Q: What is the target, and how does the starting design sit on it?

A: The target is a type II toxin-antitoxin system toxin of the PemK/MazF family: MALKLQKGEVRRTWVPFNDQPSQAKFRPVVVLGWSKFGPGEDAVVLTVPITSFDGQAKPLNGDIELDWKACGLTKKSWARARRVWGVDPKIIDQHYCPGRITSSEMSLILLEIEAMF

The starting design is a 73-residue minibinder: QRAYFFDLESLGPESRAGIFLTLAIIYVLAEGDPELRRRARKVFKRFLKSSGIDPEIVRELQELKEAVRKRLQ

Backbone model:
């Protein structure tokens, strides 16, 4: 069964920790898009992790505040645009998709990535 | 507080994972620019044929990054 993705979807996948990249956490991400470099090539899905308020979290520079209710999240949340990860689509949870971010939010995320690129 | 850069700066174009992810980022950012996407695909095909880190691919990667930045200014 092939995973069907749309840009802006909130999904879950493994995201390495900033400080200890040999460790990873299964957490929400925004799907930015994917690359497919030729026939028979596996796709790489580009994501940025979503960080949610837990009473102590502070947004980092480049974080894009999301309309969390509109995209089906349960807490105030940011897309961490400066942490782009490419993942194999096989490790994306195909059953978790509570919603999609807006096109305006996507544009802000992509602009932040481009400015840092 | 860490405010910036550790994902994009830590990728380093001199690792195979870093090269792969950088090409994927370029491909996604080049949406609507078929010429730039074609250039990225050519570099990726050569990358797949290599078994290590090819300095020519690293240089072409930098040219692709600059082309993406120019397009956005």
């Amino acid at each position: 069964m092939a995973l069907k993705l749309q840009k802006g979807e909130v999904r879950r996948t493994w995201v390495p920790f900033n400080d200890q990249p040999s460790q990873a956490k299964f957490r929400p991400v925004v799907v930015l898009g994917w690359s497919k470099f030729g026939p028979g090539e596996d796709a790489v899905v580009l994501t940025v992790p979503i960080t949610s308020f837990d009473g102590q979290a502070k947004p980092l520079n480049g974080d894009i505040e999301l309309d969390w209710k509109a995209c089906g999240l349960t807490k105030k949340s940011w897309a961490r645009a400066r942490r782009v990860w490419g993942v194999d689509p096989k490790i994306i949870d195909q059953h978790y998709c509570p919603g999609r971010i807006t096109s305006s939010e996507m544009s802000l995320i992509l602009l932040e990535i481009e400015a840092m690129f | 507080q860490r405010a910036y850069f550790f994902d994009l700066e830590s990728l380093g174009p001199e690792s195979r994972a870093g090269i792969f992810l950088t090409l994927a980022i370029i491909y996604v950012l080049a949406e609507g620019d078929p010429e730039l996407r074609r250039r990225a695909r050519k570099v990726f095909k050569r990358f797949l044929k290599s078994s290590g880190i090819d300095p020519e691919i690293v240089r072409e990667l930098q040219e692709l990054k600059e082309a993406v930045r120019k397009r956005l200014q």

Its first helix lies across target Phe37, Val44, Leu46 and Phe117. Its second helix also meets Phe37, its third meets Glu114 and Phe117, and its N-terminal loop reaches Arg83 and Val84. All structures and outcomes here are computed predictions of the interface, not measurements. Replacements are always in the binder, and each variant is compared with the reference, the best design so far.

Q: Tell me if glutamine 1 to leucine with aspartate 7 to glutamine compromises binding. Gln1 has no stable contact; Asp7 forms a salt bridge with target Arg83.

A: Yes, predicted binding is compromised, and the variant cannot be placed reliably. Losing the charge pair may be responsible.

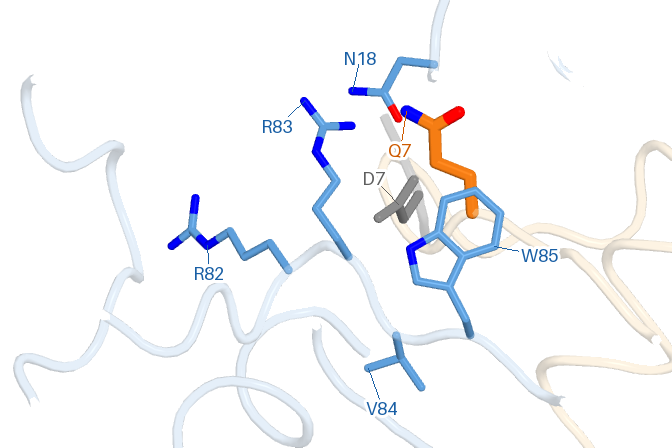
Aspartate 7 to glutamine near target Arg83 and Val84, with the old side chain gray, the new one orange and target residues blue. The close-ups each come from a single predicted structure, whose polar contacts are dashed; the text counts only contacts that most of the models share.

Q: Identify the impact of phenylalanine 6 to isoleucine with leucine 21 to glutamate. Phe6 grazes target Arg83; Leu21 grazes target Leu46, Val84 and Gly86.

A: Predicted binding strength decreases, and the pose is uncertain. A carboxylate probably suits Leu21's nonpolar surroundings poorly.

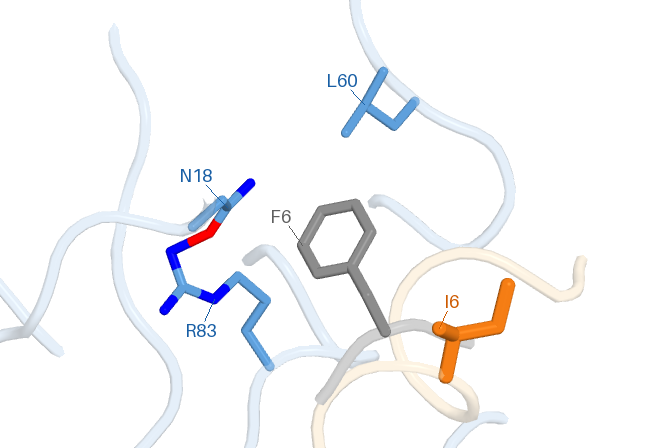
Phenylalanine 6 to isoleucine, laid onto the earlier pose, near target Arg83.

Q: Assume alanine 24 to glutamate and tyrosine 27 to glutamate are introduced. Ala24 brushes target Ser35, Phe37 and Leu46; Tyr27 rests on the first two. Is binding predicted to drop?

A: Yes, it is predicted to drop, with no dependable pose. Two charges beside an aromatic ring may be costly to strip of water.

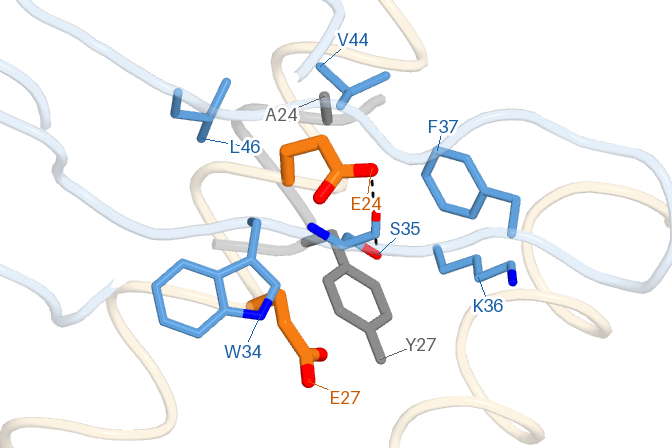
Alanine 24 and tyrosine 27 to glutamate near target Ser35 and Phe37.

Q: Is tyrosine 4 to isoleucine with leucine 21 to glutamate harmful or helpful? Tyr4 has no stable contact, and Leu21 only its light ones.

A: Harmful, the prediction suggests, and placement is again unreliable. Glu21 recurs, making it the likelier cause.

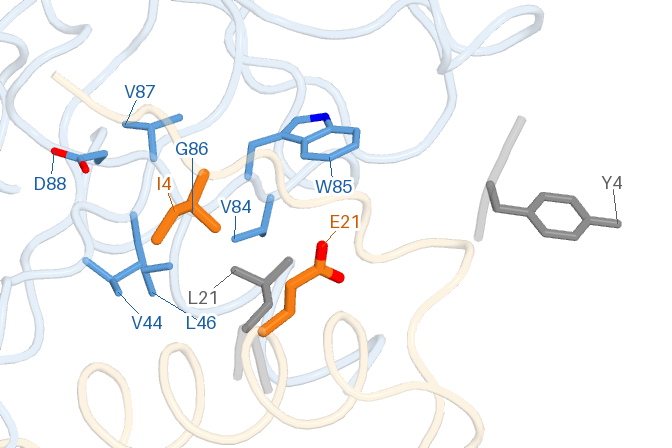
Tyrosine 4 to isoleucine and leucine 21 to glutamate, laid onto the earlier pose, near target Leu46, Val84 and Gly86.

Q: With alanine 24 to histidine and glutamine 73 to histidine, does the binder become less sticky? Ala24 only brushes the target around Ser35; Gln73 has no stable contact.

A: No, it is predicted to become stickier, and this is the new reference. His24 hydrogen-bonds to target Ser35 and meets Phe37 and Val44. His73 hydrogen-bonds to target Glu114, which also gains a salt bridge from binder Arg69. A ring that can hydrogen-bond plausibly suits the mixed surface at position 24, though either replacement may contribute.

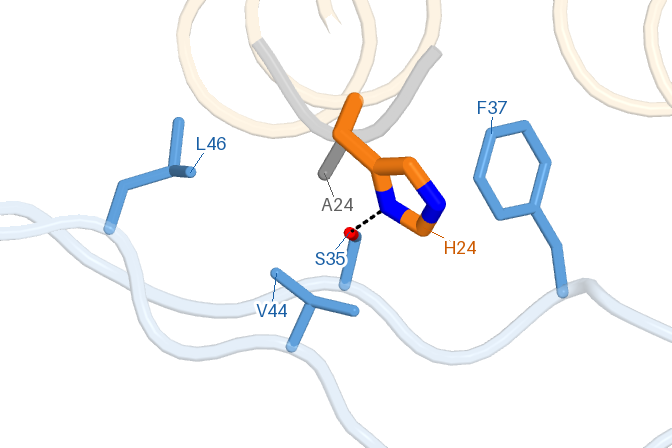
Alanine 24 to histidine among target Ser35, Phe37, Val44 and Leu46.

Q: Evaluate phenylalanine 6 to leucine with glutamate 9 to proline: better, worse or equivalent? Phe6 now rests on target Val84; Glu9 skims target Arg82 and Met116.

A: About equivalent in the prediction, so the reference stays. Leu6 grazes target Val84 and Trp85, and Pro9 holds no contact. Neither old side chain seems essential.

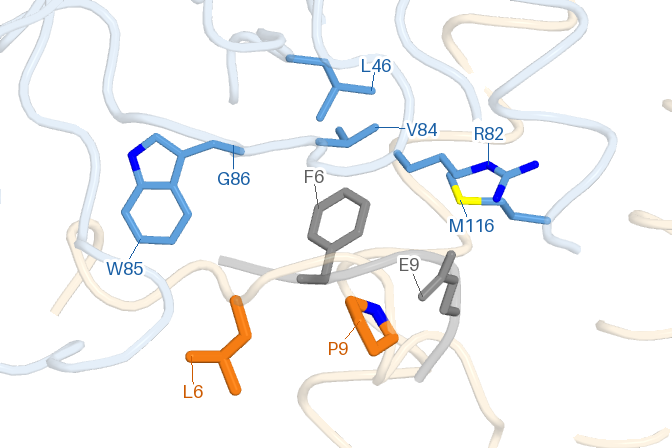
Phenylalanine 6 to leucine and glutamate 9 to proline near target Arg82, Val84 and Trp85.

Q: Tell me if glycine 12 to aspartate with leucine 29 to methionine compromises binding. Gly12 has no stable contact; Leu29 meets target Leu110 and Phe117.

A: It doesn't; predicted binding strengthens, and both are carried forward. Asp12 remains unengaged, while Met29 adds target Ile113 and Glu114. Its longer, flexible chain probably fits the target helix more fully.

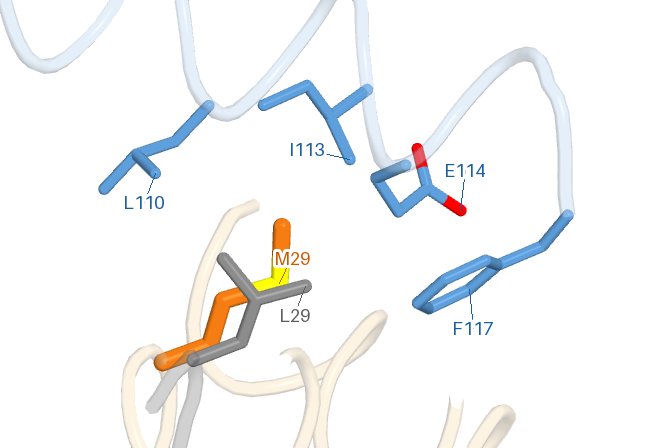
Leucine 29 to methionine against target Leu110, Ile113, Glu114 and Phe117.

Q: Identify the impact of alanine 3 to histidine, phenylalanine 20 to arginine, tyrosine 27 to phenylalanine and leucine 48 to arginine. On the target, Ala3 meets Val87, Phe20 grazes Val44, Tyr27 meets Ser35 and Phe37, and Leu48 meets Glu41.

A: Predicted binding strength increases, and all four enter the reference. His3 reaches target Trp85, Asp88 and Ile91, Phe27 adds target Lys36, and Arg20 has no lasting contact. Arg48 forms a salt bridge with target Glu41, a natural match, but the credit cannot be divided.

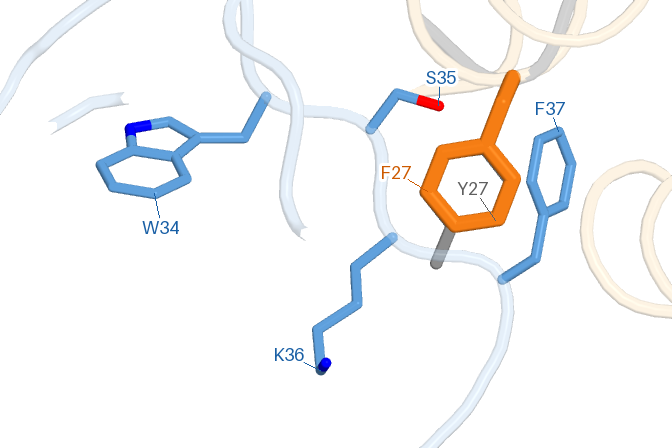
Tyrosine 27 to phenylalanine beside target Ser35, Lys36 and Phe37.

Q: Assume tyrosine 4 to isoleucine and arginine 69 to lysine. Tyr4 now meets target Val44 and bonds to Gly86 through the backbone; Arg69 pairs with target Glu114. Is binding predicted to drop?

A: No, it is predicted to stay about level, and the reference stands. Ile4 makes only light contacts, and Lys69 touches Glu114 without the salt bridge. Neither lost bond seems decisive here.

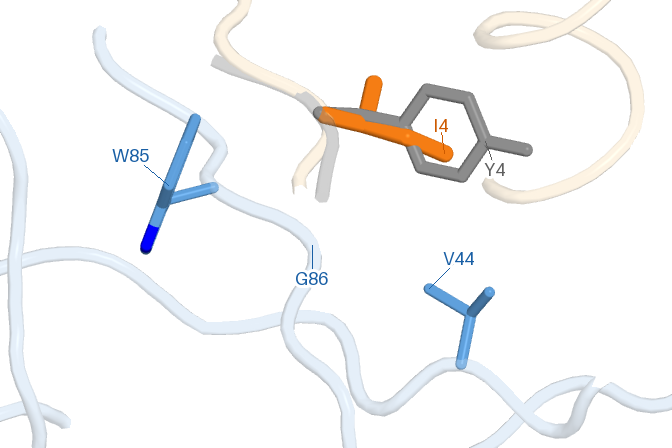
Tyrosine 4 to isoleucine near target Val44, Trp85 and Gly86.

Q: Is phenylalanine 6 to glycine with serine 10 to lysine harmful or helpful? Phe6 has a backbone hydrogen bond with target Val84; Ser10 has no stable contact.

A: Helpful, by prediction, and this becomes the reference. Gly6 skims target Val84 and Trp85, and Lys10 meets target Asn18. Binder Phe5 takes over the backbone bond to target Gly86, and binder His3 gains one to target Asp88. Glycine's flexibility may let the loop realign along this strand, though Lys10 could also contribute.

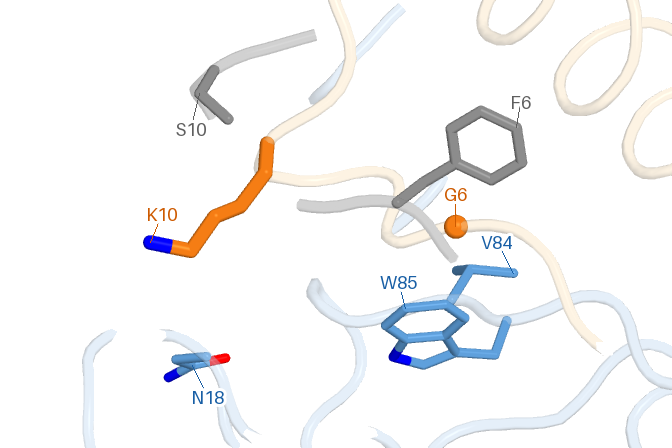
Phenylalanine 6 to glycine and serine 10 to lysine near target Asn18, Val84 and Trp85.

Q: Is the binder less sticky with arginine 2 to proline, tyrosine 4 to isoleucine, phenylalanine 5 to leucine and arginine 48 to alanine? Arg2 is unengaged, Tyr4 now nestles among target Trp14, Pro16, Trp85, Val87 and Ile91, Phe5 meets target Val44 and Gly86, and Arg48 pairs with target Glu41.

A: Yes, less sticky in the prediction. Pro2 gains target Asp88 and Ile91, and Leu5 keeps its position's contacts, but Ile4 loses Trp14 and Ala48 loses the salt bridge. Either loss could matter; isoleucine was tolerated before Tyr4 occupied this cluster.

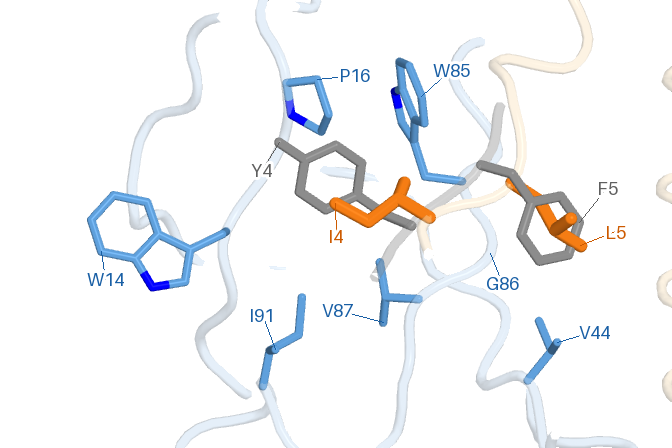
Tyrosine 4 to isoleucine and phenylalanine 5 to leucine near target Trp14, Val44 and Trp85.

Q: Evaluate histidine 3 to tryptophan, tyrosine 4 to valine, glycine 6 to methionine and lysine 65 to tyrosine. His3 hydrogen-bonds to target Asp88, Tyr4 fills its cluster, Gly6 skims target Val84, and Lys65 meets target Phe117.

A: A far worse binder, as modelled. Trp3 moves to target Trp14 and Pro16, Val4 keeps only light contact, and Met6 meets target Pro21. Backbone bonds to target Arg82, Val84 and Asp88 vanish. This disruption of the loop apparently outweighs Tyr65's new hydrogen bond to target Glu114.

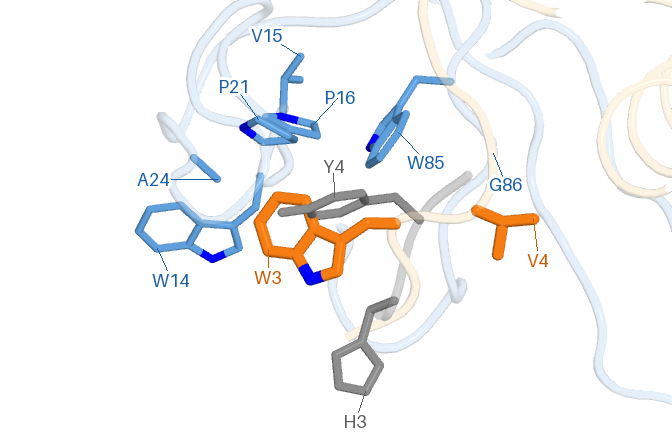
Histidine 3 to tryptophan and tyrosine 4 to valine near target Trp14, Pro16 and Trp85, with the old binder laid onto the new pose.

Q: Tell me if glycine 6 to alanine, valine 28 to alanine, phenylalanine 44 to glutamine and arginine 48 to lysine compromise binding. On the target, Gly6 skims Val84 and Trp85, Val28 meets Leu32, Gly33 and Leu46, Phe44 meets Phe37 and Glu41, and Arg48 pairs with Glu41.

A: Yes, predicted binding is severely compromised. Lys48 keeps the salt bridge, but Ala28 retains only Gly33 and Gln44 only Phe37. Ala6 still touches lightly, while binder Tyr4 leaves target Pro16 and Trp85. Thinner hydrophobic contact and a displaced loop probably both count.

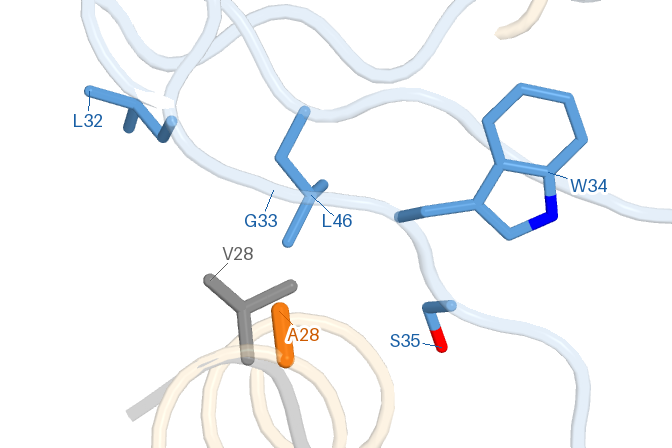
Valine 28 to alanine near target Leu32, Gly33 and Leu46.

Q: Identify the impact of glycine 6 to phenylalanine, leucine 23 to phenylalanine, histidine 24 to alanine and phenylalanine 44 to leucine. Gly6 skims target Val84; the other three touch target Phe37, Leu23 only lightly, and His24 also bonds to target Ser35.

A: Predicted binding strength decreases sharply. Ala24 loses the hydrogen bond and most contact, Phe23 adds nothing, and Leu44 loses target Glu41. Phe6 meets target Gly86, and binder Tyr4 slips again. Undoing two earlier replacements is the likely cost.

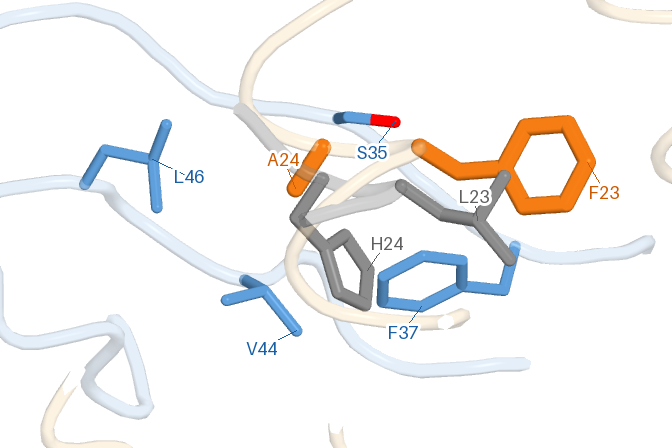
Histidine 24 to alanine and leucine 23 to phenylalanine near target Ser35 and Phe37.

Q: Assume leucine 21 to tyrosine and leucine 23 to threonine. Leu21 grazes target Leu46, Val84 and Gly86; Leu23 grazes target Phe37. Is binding predicted to drop?

A: Yes, it is predicted to drop steeply. Tyr21 hydrogen-bonds to the Val84 backbone and Thr23 rests on Phe37, but the binder loop loses its backbone bonds to target Gly86 and Asp88. Tyrosine may compete with the loop for that strand.

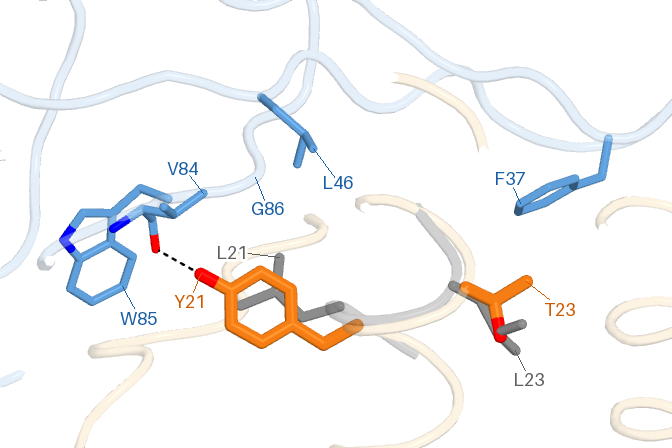
Leucine 21 to tyrosine and leucine 23 to threonine near target Phe37, Val84 and Gly86.

Q: Are aspartate 7 to serine, leucine 8 to lysine, lysine 65 to tyrosine and arginine 69 to methionine harmful or helpful? Asp7 and Arg69 pair with target Arg83 and Glu114, Leu8 meets target Val84 and Met116, and Lys65 meets target Phe117.

A: Very harmful, by prediction. The pose shifts and both salt bridges go, although Ser7 gains a backbone bond to Val84 and Tyr65 keeps Phe117. Lys8 leaves leucine's hydrophobic site, which probably disfavors a charge.

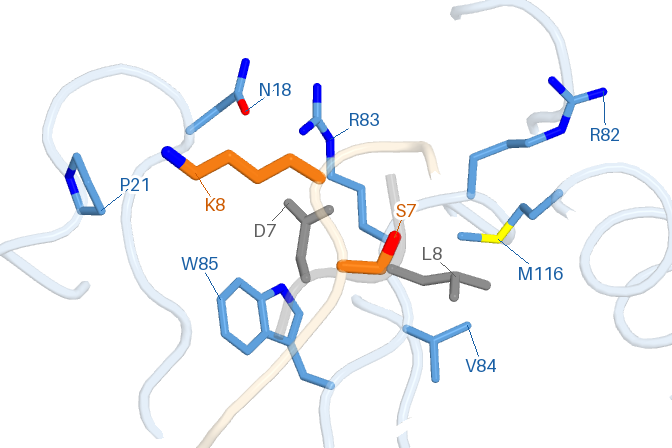
Aspartate 7 to serine and leucine 8 to lysine near target Arg83, Val84 and Met116.

Q: Is the binder less sticky with tyrosine 4 to histidine, leucine 21 to methionine, leucine 23 to proline and methionine 29 to valine? Tyr4 fills the cluster around target Trp14, the leucines touch lightly, and Met29 spans target Leu110 to Phe117.

A: Yes, far less sticky as modelled, and the pose moves. Met21 meets target Gly86 and Pro23 target Phe37, but His4 leaves the cluster and Val29 keeps only target Glu114. Two anchors weaken, and proline may also distort the binder's helix.

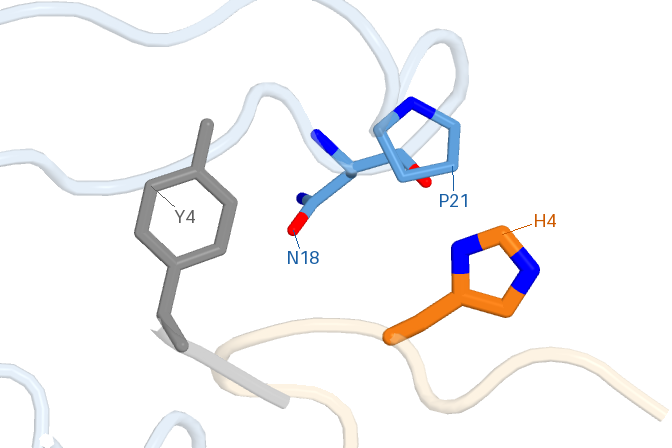
Tyrosine 4 to histidine near target Asn18 and Pro21, with the old binder laid onto the new pose.

Q: Evaluate phenylalanine 27 to isoleucine with alanine 40 to valine. Phe27 meets target Ser35, Lys36 and Phe37; Ala40 brushes that Phe37.

A: Roughly equivalent in the prediction, so neither is kept. Ile27 loses Lys36, while Val40 settles against Phe37. Aliphatic side chains apparently cover this ring adequately.

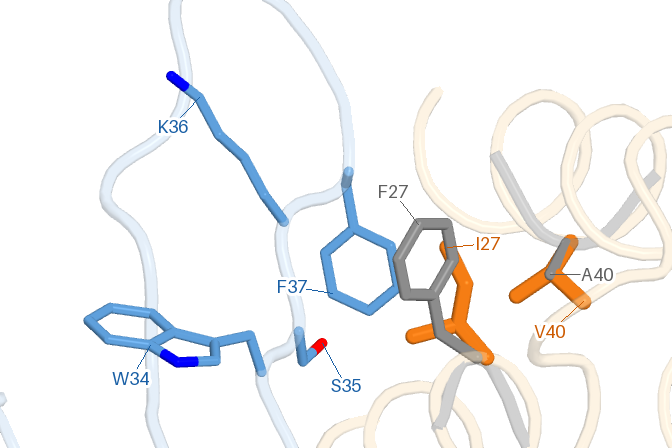
Phenylalanine 27 to isoleucine and alanine 40 to valine around target Lys36 and Phe37.

Q: Tell me if phenylalanine 5 to glycine, glycine 6 to phenylalanine, isoleucine 19 to valine and leucine 21 to serine compromise binding. Phe5 meets target Val44 and bonds to Gly86, Gly6 and Leu21 graze target Val84, and Ile19 is unengaged.

A: Yes, predicted binding is compromised. Gly5 loses Val44 and the backbone bond, Phe6 meets Val84, and Val19 and Ser21 hold no contact. Binder Tyr4 again leaves target Pro16 and Trp85, suggesting the loop has slipped.

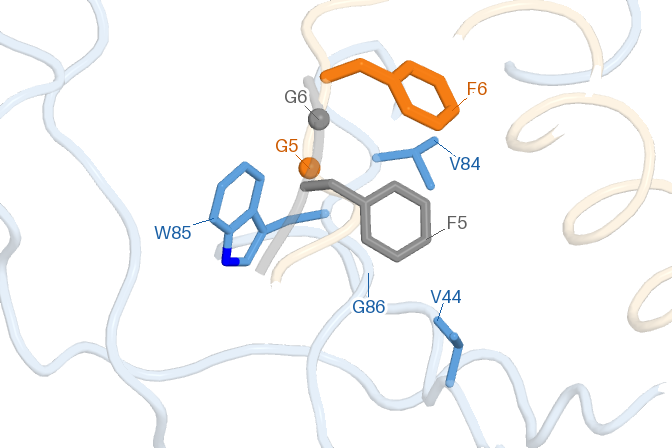
Phenylalanine 5 to glycine and glycine 6 to phenylalanine near target Val44, Val84 and Gly86.

Q: Which design comes out best?

A: The reference that gained Gly6 and Lys10. It also carries His3, Asp12, Arg20, His24, Phe27, Met29, Arg48 and His73, and is predicted to bind far better than the start, with a confident interface: QRHYFGDLEKLDPESRAGIRLTLHIIFVMAEGDPELRRRARKVFKRFRKSSGIDPEIVRELQELKEAVRKRLH

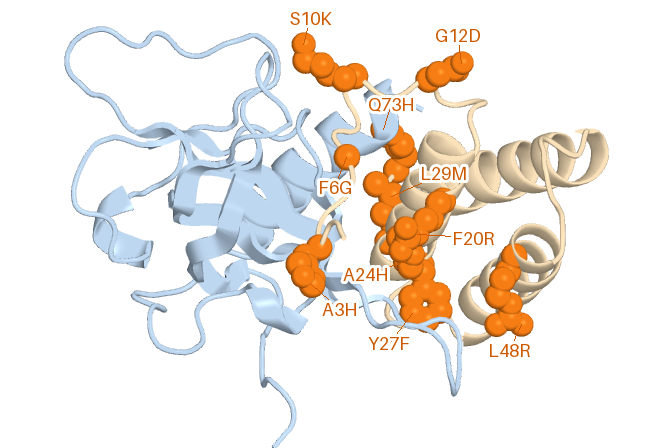
The final complex, with the target pale blue, the binder pale orange and side chains that differ from the start as orange spheres.

Q: What does this target want from a binder?

A: The predictions favor a loop hydrogen-bonded along the target backbone from Arg82 to Asp88. In the binder, that loop has His3, an aromatic Tyr4 in the hydrophobic cluster, a nonpolar residue at 5, a flexible Gly6 and a hydrophobic Leu8.

On the binder's first helix, they favor a hydrogen-bonding ring at 24 for target Ser35, nonpolar side chains at 25 to 28, and a long Met29 toward target Leu110, Ile113 and Phe117. Binder Phe44 helps cover target Phe37. Binder Asp7, Glu31, Arg48 and Arg69 complement target Arg83, Lys7, Glu41 and Glu114, though the last salt bridge appears dispensable.

They disfavor charges on the hydrophobic face, smaller side chains at binder positions 24, 28 and 29, and anything that unseats the loop. Every variant replacing binder Leu21 or the final Gly6 also fares worse. Because replacements always come in groups, these individual preferences remain inferences.